The target is an aminotransferase-like plant mobile domain-containing protein, possibly a single domain of it: MNIFYLDKDPKTCAEMHLDKHVVKMIIEYGQLMSTAHRLLDGQMYIDKTANGRSIKRWRVGDDLEDILMKASHINHPSAIWTRANRQNYIWLYRMWAYLCKEYTYRYGKIHSVETRLYQALYLPPLNIVDGQFYPPTPAMPDDCKIQNNSLASYHKYYIEHKKHFAKWTKRDVPLWFTEGLNTHNANL

The starting binder is a nanobody, numbered sequentially along its chain: QVQLQESGGGLVQAGGSLRLSCAASGTDFFRLTDGWYRQAPGKERELVASIDIWLFTEYADSVKGRFTISRDNAKNTVYLQMNSLKPEDTAVYYCAVEVRPSYRTRPVYTYWGQGTQVTVSS

Predicted structure:
Amino acid sequence: MNIFYLDKDPKTCAEMHLDKHVVKMIIEYGQLMSTAHRLLDGQMYIDKTANGRSIKRWRVGDDLEDILMKASHINHPSAIWTRANRQNYIWLYRMWAYLCKEYTYRYGKIHSVETRLYQALYLPPLNIVDGQFYPPTPAMPDDCKIQNNSLASYHKYYIEHKKHFAKWTKRDVPLWFTEGLNTHNANL
Amino acid sequence: QVQLQESGGGLVQAGGSLRLSCAASGTDFFRLTDGWYRQAPGKERELVASIDIWLFTEYADSVKGRFTISRDNAKNTVYLQMNSLKPEDTAVYYCAVEVRPSYRTRPVYTYWGQGTQVTVSS
Repeated sequence: MNIFYLDKDPKTCAEMHLDKHVVKMIIEYGQLMSTAHRLLDGQMYIDKTANGRSIKRWRVGDDLEDILMKASHINHPSAIWTRANRQNYIWLYRMWAYLCKEYTYRYGKIHSVETRLYQALYLPPLNIVDGQFYPPTPAMPDDCKIQNNSLASYHKYYIEHKKHFAKWTKRDVPLWFTEGLNTHNANL
Repeated sequence: QVQLQESGGGLVQAGGSLRLSCAASGTDFFRLTDGWYRQAPGKERELVASIDIWLFTEYADSVKGRFTISRDNAKNTVYLQMNSLKPEDTAVYYCAVEVRPSYRTRPVYTYWGQGTQVTVSS
């Protein structure tokens, strides 16, 4: 679970997502924001899986109960970042909303997760604290992590680990990807 | 429980400008998205521009670069600045406000203004 911080601007960031990430990350960003709502505004309880195993769950106990995704990956750096403060959450929601539009632009349909979650996630968790935006915590393999530079870390991750399926339907390939790929290939 | 007062419509020549205003009043609601819609004779009502509580904006393709939506929270007023007006912009313009009764309720209610006529002569 990564927050692909490809640009500081949420709209530009969404437009730079490669085709497969446009499809996949609408679900995963919806999961991160659902988890933020459940952990900050809900109450923990012990439940059972279909196989009878104990699992922690969080209920919100209101109209959103059956709309929000179940809380998951609660200790993952991206999940922690999403609920850390209101400005982080709002930035992710904006980028996710643009990503939903990007899906419709590239694929000609409305993503089912958009239909389910668009209004439910619009307002941040009531109990989220104020704070200053900071770039998403790098959650990719350590060989791509550039100290104090989330943006460069995620660009490197795209160039070095995603090049074999990276495509941008109806969009130009990001310049940093083309230049980075040329540099990467020259060093092999 | 939400009342909307629209103003700023009228007759203007092509290439001219108008600024529409929509003042919202009332109590016991949590405000979400403000929007301007328009309806020309024989056509369906269409979204022109919207702005939400986080100042995120949307525009119809036909008005991008010419119209600007803005919001003054102190006055509870949303504005539509319309520049470079064309005869095709002639319509009744409606203010719309989406609200929730409280922060965490699912129902979203839309309140509509009465509409203001904008006529752009060639």

All structures and effects described here are computed predictions, and none has been tested by experiment.

The first mutant carries p.Leu32Ile in the binder's CDR1, where leucine packs against target Tyr122 and Leu123. It is predicted to bind about as strongly as its parent, the starting design, which is kept. Isoleucine retains both contacts and adds a backbone hydrogen bond with Tyr122, so either isomer seems to suit this hydrophobic patch.

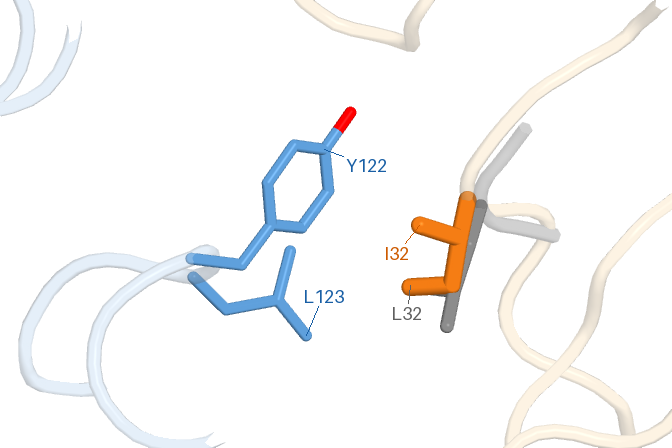
The p.Leu32Ile change beside target Tyr122 and Leu123, with the old side chain gray, the new one orange and target residues blue. Throughout, dashed lines are the polar contacts of just the one model drawn; only those that persist from model to model count as bonds in the text.

Next, p.Leu32Ile is combined with p.Arg100Leu and p.Tyr103His in CDR3. Binder Arg100 hydrogen-bonds to the backbone of target Gln119, while Tyr103 packs on target Leu123, Pro124 and Leu126 and hydrogen-bonds to the Pro124 backbone. The predicted result is that binding deteriorates. No reliable pose emerges. Since p.Leu32Ile is tolerated alone, suspicion falls on the CDR3 changes, whose effects cannot be separated.

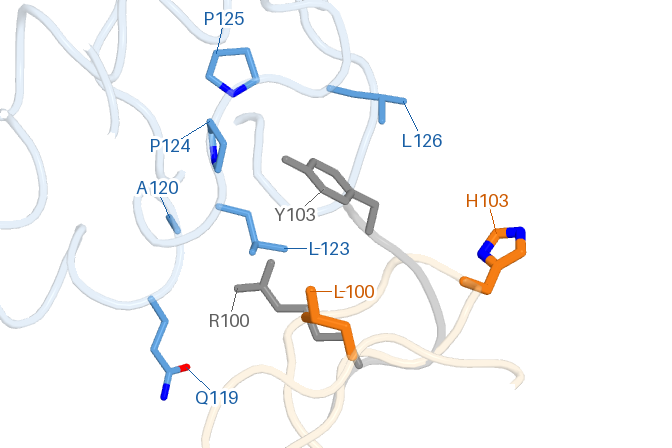
The p.Arg100Leu and p.Tyr103His changes overlaid on the parent's pose, near target Gln119, Leu123, Pro124 and Leu126.

Another mutant joins p.Leu32Ile to p.Ile53Leu and p.Tyr103Phe. Ile53, in CDR2, only grazes target Tyr122 and Leu123, next to where Tyr103 sits. Predicted recognition of the target is poorer, and the binder cannot be placed with confidence. Phenylalanine lacks the hydroxyl that presumably bonds to Pro124, though the change at 53 may also contribute.

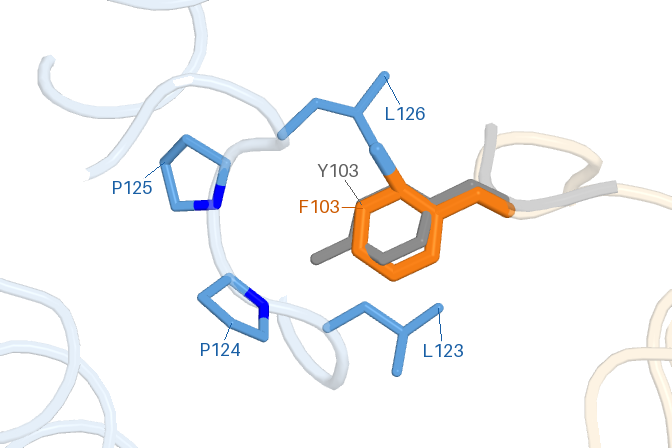
The p.Tyr103Phe change beside target Leu123, Pro124, Pro125 and Leu126.

Consider p.Phe56Met, p.Tyr103Phe and p.Arg104Ala together. Besides Tyr103, these replace CDR2 Phe56, which rests on target Arg94, and CDR3 Arg104, which forms salt bridges with target Asp41 and Asp62. Predicted affinity is lower than the parent's, and the pose is uncertain. An aromatic ring, a hydroxyl and a positive charge all disappear, and any of them could matter.

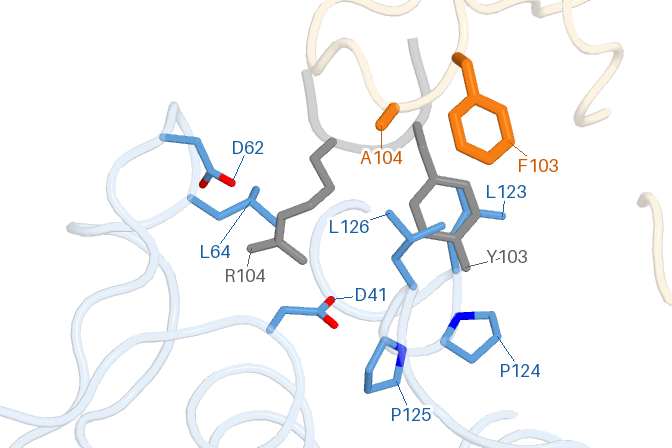
The p.Tyr103Phe and p.Arg104Ala changes overlaid on the parent's pose, near target Asp41, Asp62, Leu123 and Pro124.

The p.Arg106Val change replaces a CDR3 arginine that packs on target Ile67. The mutant is predicted to bind far more strongly and becomes the parent. Valine packs against target Asp63, Leu64, Ile67 and Ala120 and makes a backbone hydrogen bond with Asp63. A compact, nonpolar side chain probably fits this largely hydrophobic site better than a long, charged one.

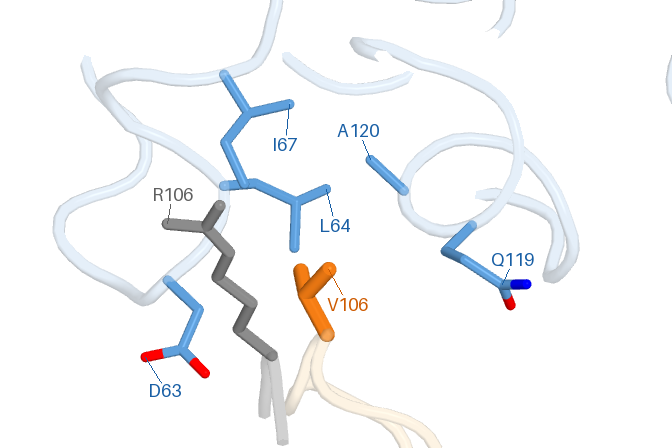
The p.Arg106Val change among target Asp63, Leu64, Ile67, Gln119 and Ala120.

On this background, p.Arg104Val removes the arginine that pairs with target Asp41 and Asp62. Modelled binding deteriorates. Valine merely brushes target Asp63 and Leu64, and although binder Arg100 gains packing on Leu123, that apparently cannot make up for the lost salt bridges.

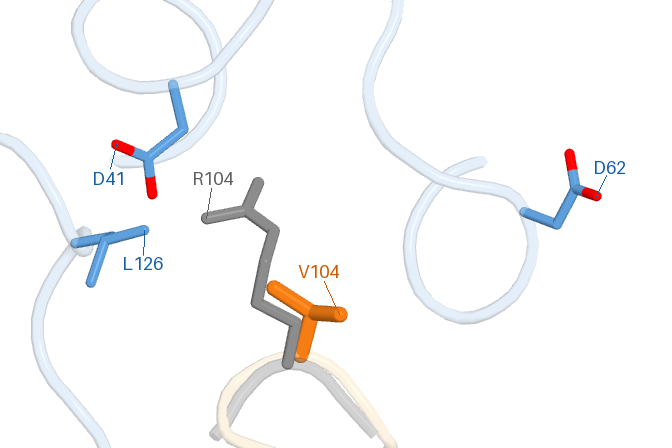
The p.Arg104Val change near target Asp41, Asp62 and Leu126.

In the p.Tyr103Pro mutant, proline replaces the ring that lies on target Leu123 and Leu126 and bonds to the Pro124 backbone. Predicted recognition is much poorer. Proline hardly reaches either leucine, binder Arg104 now packs on Leu126, and binder Val106 loses its bond to Asp63. The loss of tyrosine's packing and hydrogen bond, perhaps with added backbone strain, seems to unsettle the wider loop.

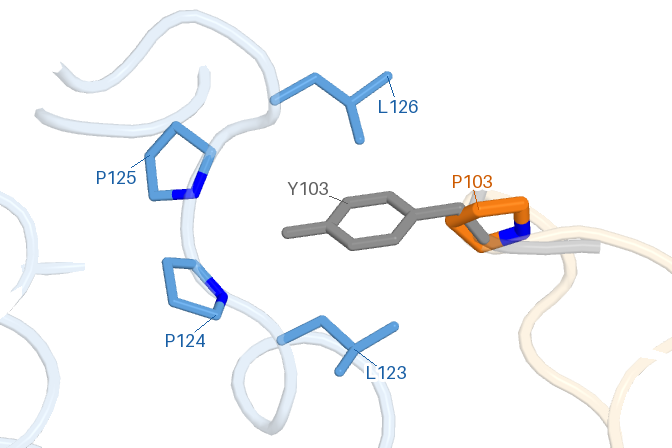
The p.Tyr103Pro change beside target Leu123, Pro124, Pro125 and Leu126.

Take p.Trp54Arg, in CDR2, where tryptophan packs against target Arg86, Ile90 and Pro124. Expected affinity falls far below the parent's, with no dependable pose. Arginine probably suits the nonpolar Ile90 and Pro124 poorly, and it would bring a like charge close to Arg86.

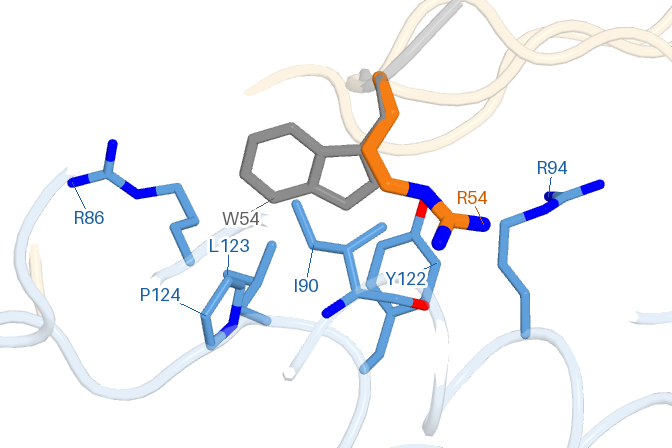
The p.Trp54Arg change overlaid on the parent's pose, near target Arg86, Ile90, Arg94 and Pro124.

The p.Phe30Trp change enlarges a CDR1 ring that packs on target Leu123. This mutant is predicted to bind far less strongly than the parent. Its placement is unresolved, so contacts offer no explanation, though the larger indole may simply not fit.

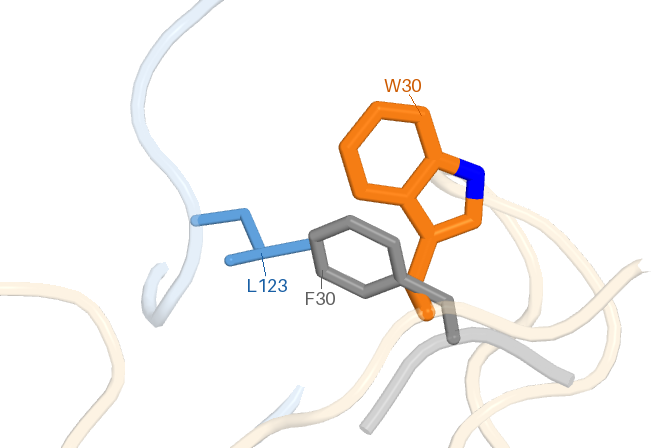
The p.Phe30Trp change beside target Leu123.

With p.Arg104Ile, a branched hydrocarbon replaces the binder's partner for target Asp41 and Asp62. Computed binding deteriorates sharply, and no convincing pose is found. Loss of charge pairing is again the likely cause, but why isoleucine fares worse than valine is unclear.

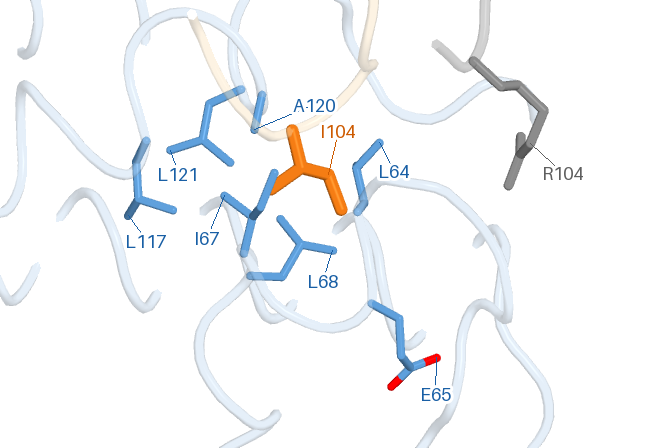
The p.Arg104Ile change overlaid on the parent's pose, with target Leu64, Glu65, Ile67, Leu68 and Ala120 drawn.

The p.Arg104Asn mutant offers the same target aspartates a short, neutral amide in place of arginine. Recognition is predicted to be poorer. Asparagine only skims target Asp63 and Leu64, while binder Val106 loses its Asp63 bond and its packing on Ala120. Polarity alone seems insufficient here, which points to arginine's charge and reach.

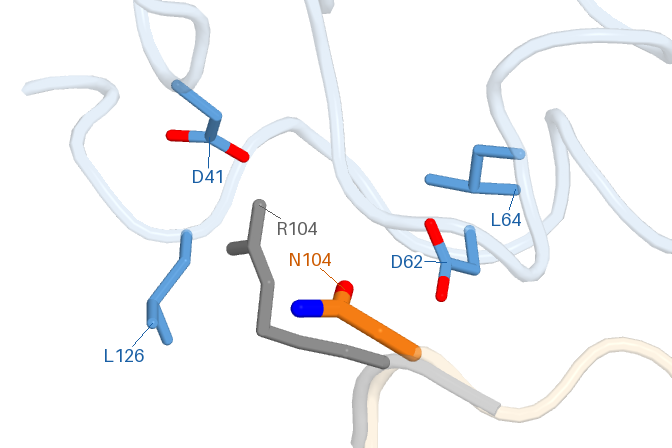
The p.Arg104Asn change near target Asp41, Asp62, Leu64 and Leu126.

Now consider p.Val106Gly, which removes the side chain lodged among target Asp63, Leu64, Ile67 and Ala120. Predicted affinity is greatly lowered, and the complex has no trustworthy pose. Glycine would leave the site empty and loosen the loop, so valine's earlier gain probably reflects its own packing and not just the removal of arginine.

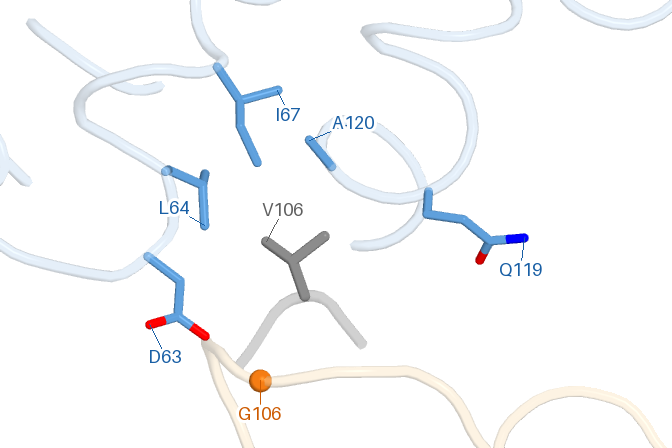
The p.Val106Gly change overlaid on the parent's pose, near target Asp63, Leu64, Ile67 and Ala120.

The p.Trp54Phe change puts a smaller ring where tryptophan meets target Arg86, Ile90 and Pro124. The mutant is predicted to bind more strongly and becomes the parent. Phenylalanine keeps Ile90 and Pro124 and trades Arg86 for Tyr122. Elsewhere, binder Asp52 gains a hydrogen bond to Tyr122, Arg100 packs on Leu123 and Val106 reaches Gln119. The smaller ring may let the binder settle closer.

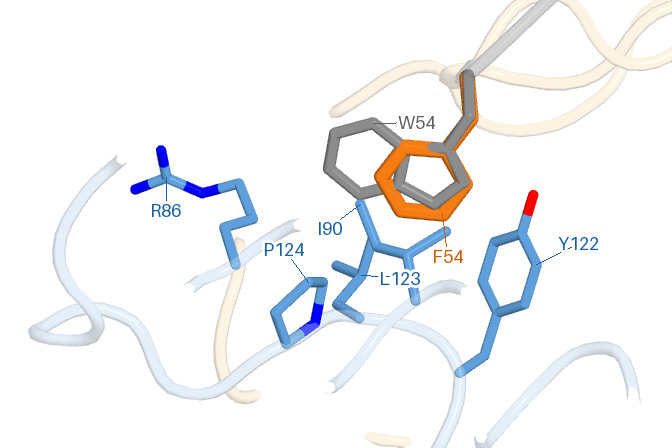
The p.Trp54Phe change among target Arg86, Ile90, Tyr122, Leu123 and Pro124.

In CDR3, p.Thr105Arg replaces a threonine that makes only glancing contact with target Asp63. In the prediction, binding deteriorates severely, and the pose is undetermined. The contacts do not explain this. Despite the nearby target aspartates, a long cation next to binder Arg104 may crowd or distort the loop.

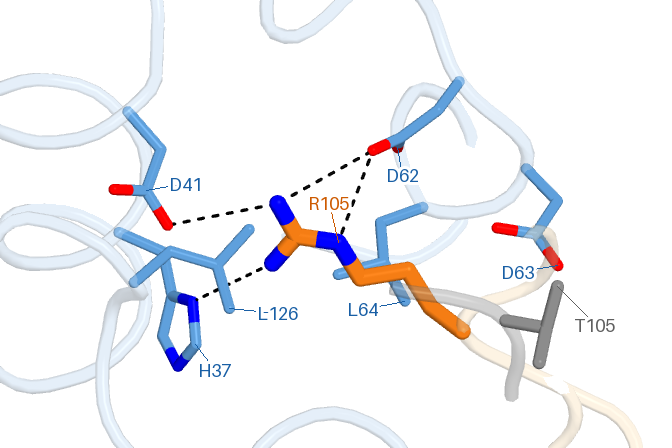
The p.Thr105Arg change near target His37, Asp41, Asp62 and Asp63.

The p.Phe54Leu mutant exchanges the ring packed on target Ile90, Tyr122 and Pro124 for an aliphatic side chain. Modelled recognition is far poorer, with no credible placement. As tryptophan and phenylalanine both work better than leucine or arginine, this site appears to need a flat aromatic face as well as hydrophobicity.

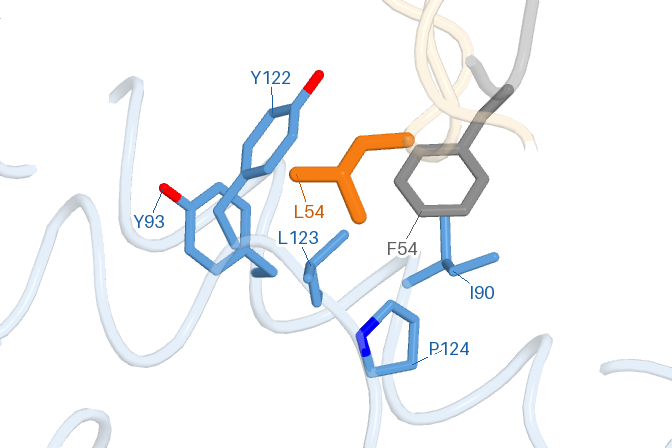
The p.Phe54Leu change among target Ile90, Tyr93, Tyr122 and Pro124.

Consider p.Phe29Val, p.Phe30Ile and p.Ile53Tyr in combination. In CDR1, Phe29 has no lasting contact with the target and Phe30 packs on target Leu123, while Ile53 in CDR2 packs on target Tyr122. Predicted affinity is raised, and this mutant becomes the parent. Val29 also lacks steady contact and Ile30 only grazes Leu123, but Tyr53 packs on Tyr122 and Leu123 and makes a backbone hydrogen bond with Tyr122. Tyr53 may take over the covering of Leu123 from Phe30, though no mutant isolates any of these changes.

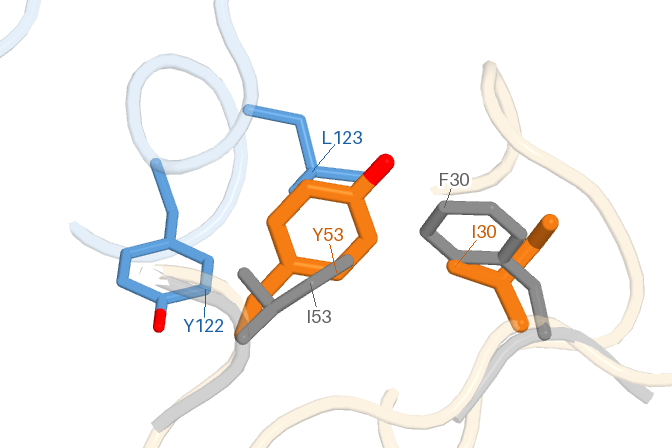
The p.Ile53Tyr and p.Phe30Ile changes beside target Tyr122 and Leu123.

The p.Pro107Asn change replaces a CDR3 proline that lightly touches target Asp63. The mutant is predicted to bind about as strongly as the parent, which is kept. Asparagine makes no stable contact, and binder Val106 loses its packing on Leu64 at no evident cost. Position 107 seems peripheral.

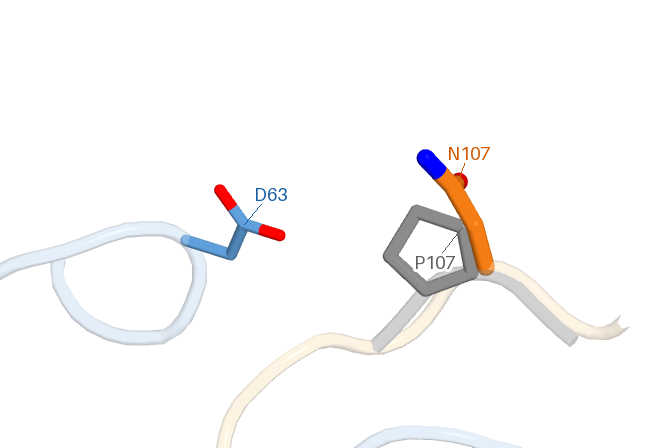
The p.Pro107Asn change near target Asp63.

The best design carries p.Phe29Val, p.Phe30Ile, p.Ile53Tyr, p.Trp54Phe and p.Arg106Val. Its interface is modelled with confidence, and it is predicted to bind far better than the starting design: QVQLQESGGGLVQAGGSLRLSCAASGTDVIRLTDGWYRQAPGKERELVASIDYFLFTEYADSVKGRFTISRDNAKNTVYLQMNSLKPEDTAVYYCAVEVRPSYRTVPVYTYWGQGTQVTVSS

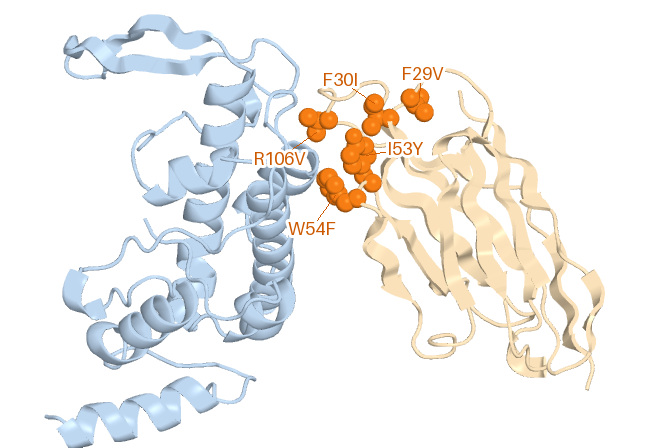
The whole final complex, with the target pale blue, the binder pale orange and the side chains that differ from the start shown as orange spheres.

The predictions favor a binder that covers the target's Tyr122 to Leu126 stretch with aromatic and aliphatic side chains. That means leucine or isoleucine at 32, phenylalanine at 54 reaching across to Ile90, and tyrosine at 103, which both packs and bonds to the Pro124 backbone. Tyrosine at 53 is favored in the company of Val29 and Ile30. Binder Asp52, Phe56 and Arg100 add contacts with target Tyr122, Arg94 and Gln119 respectively, but none is changed alone.

In CDR3, the predictions also favor arginine at 104 for target Asp41 and Asp62, and a compact hydrophobe, valine, at 106 against Leu64, Ile67 and Ala120. They argue against uncharged residues at 104, proline at 103, arginine at 105, glycine or arginine at 106, tryptophan at 30, and nonaromatic side chains at 54.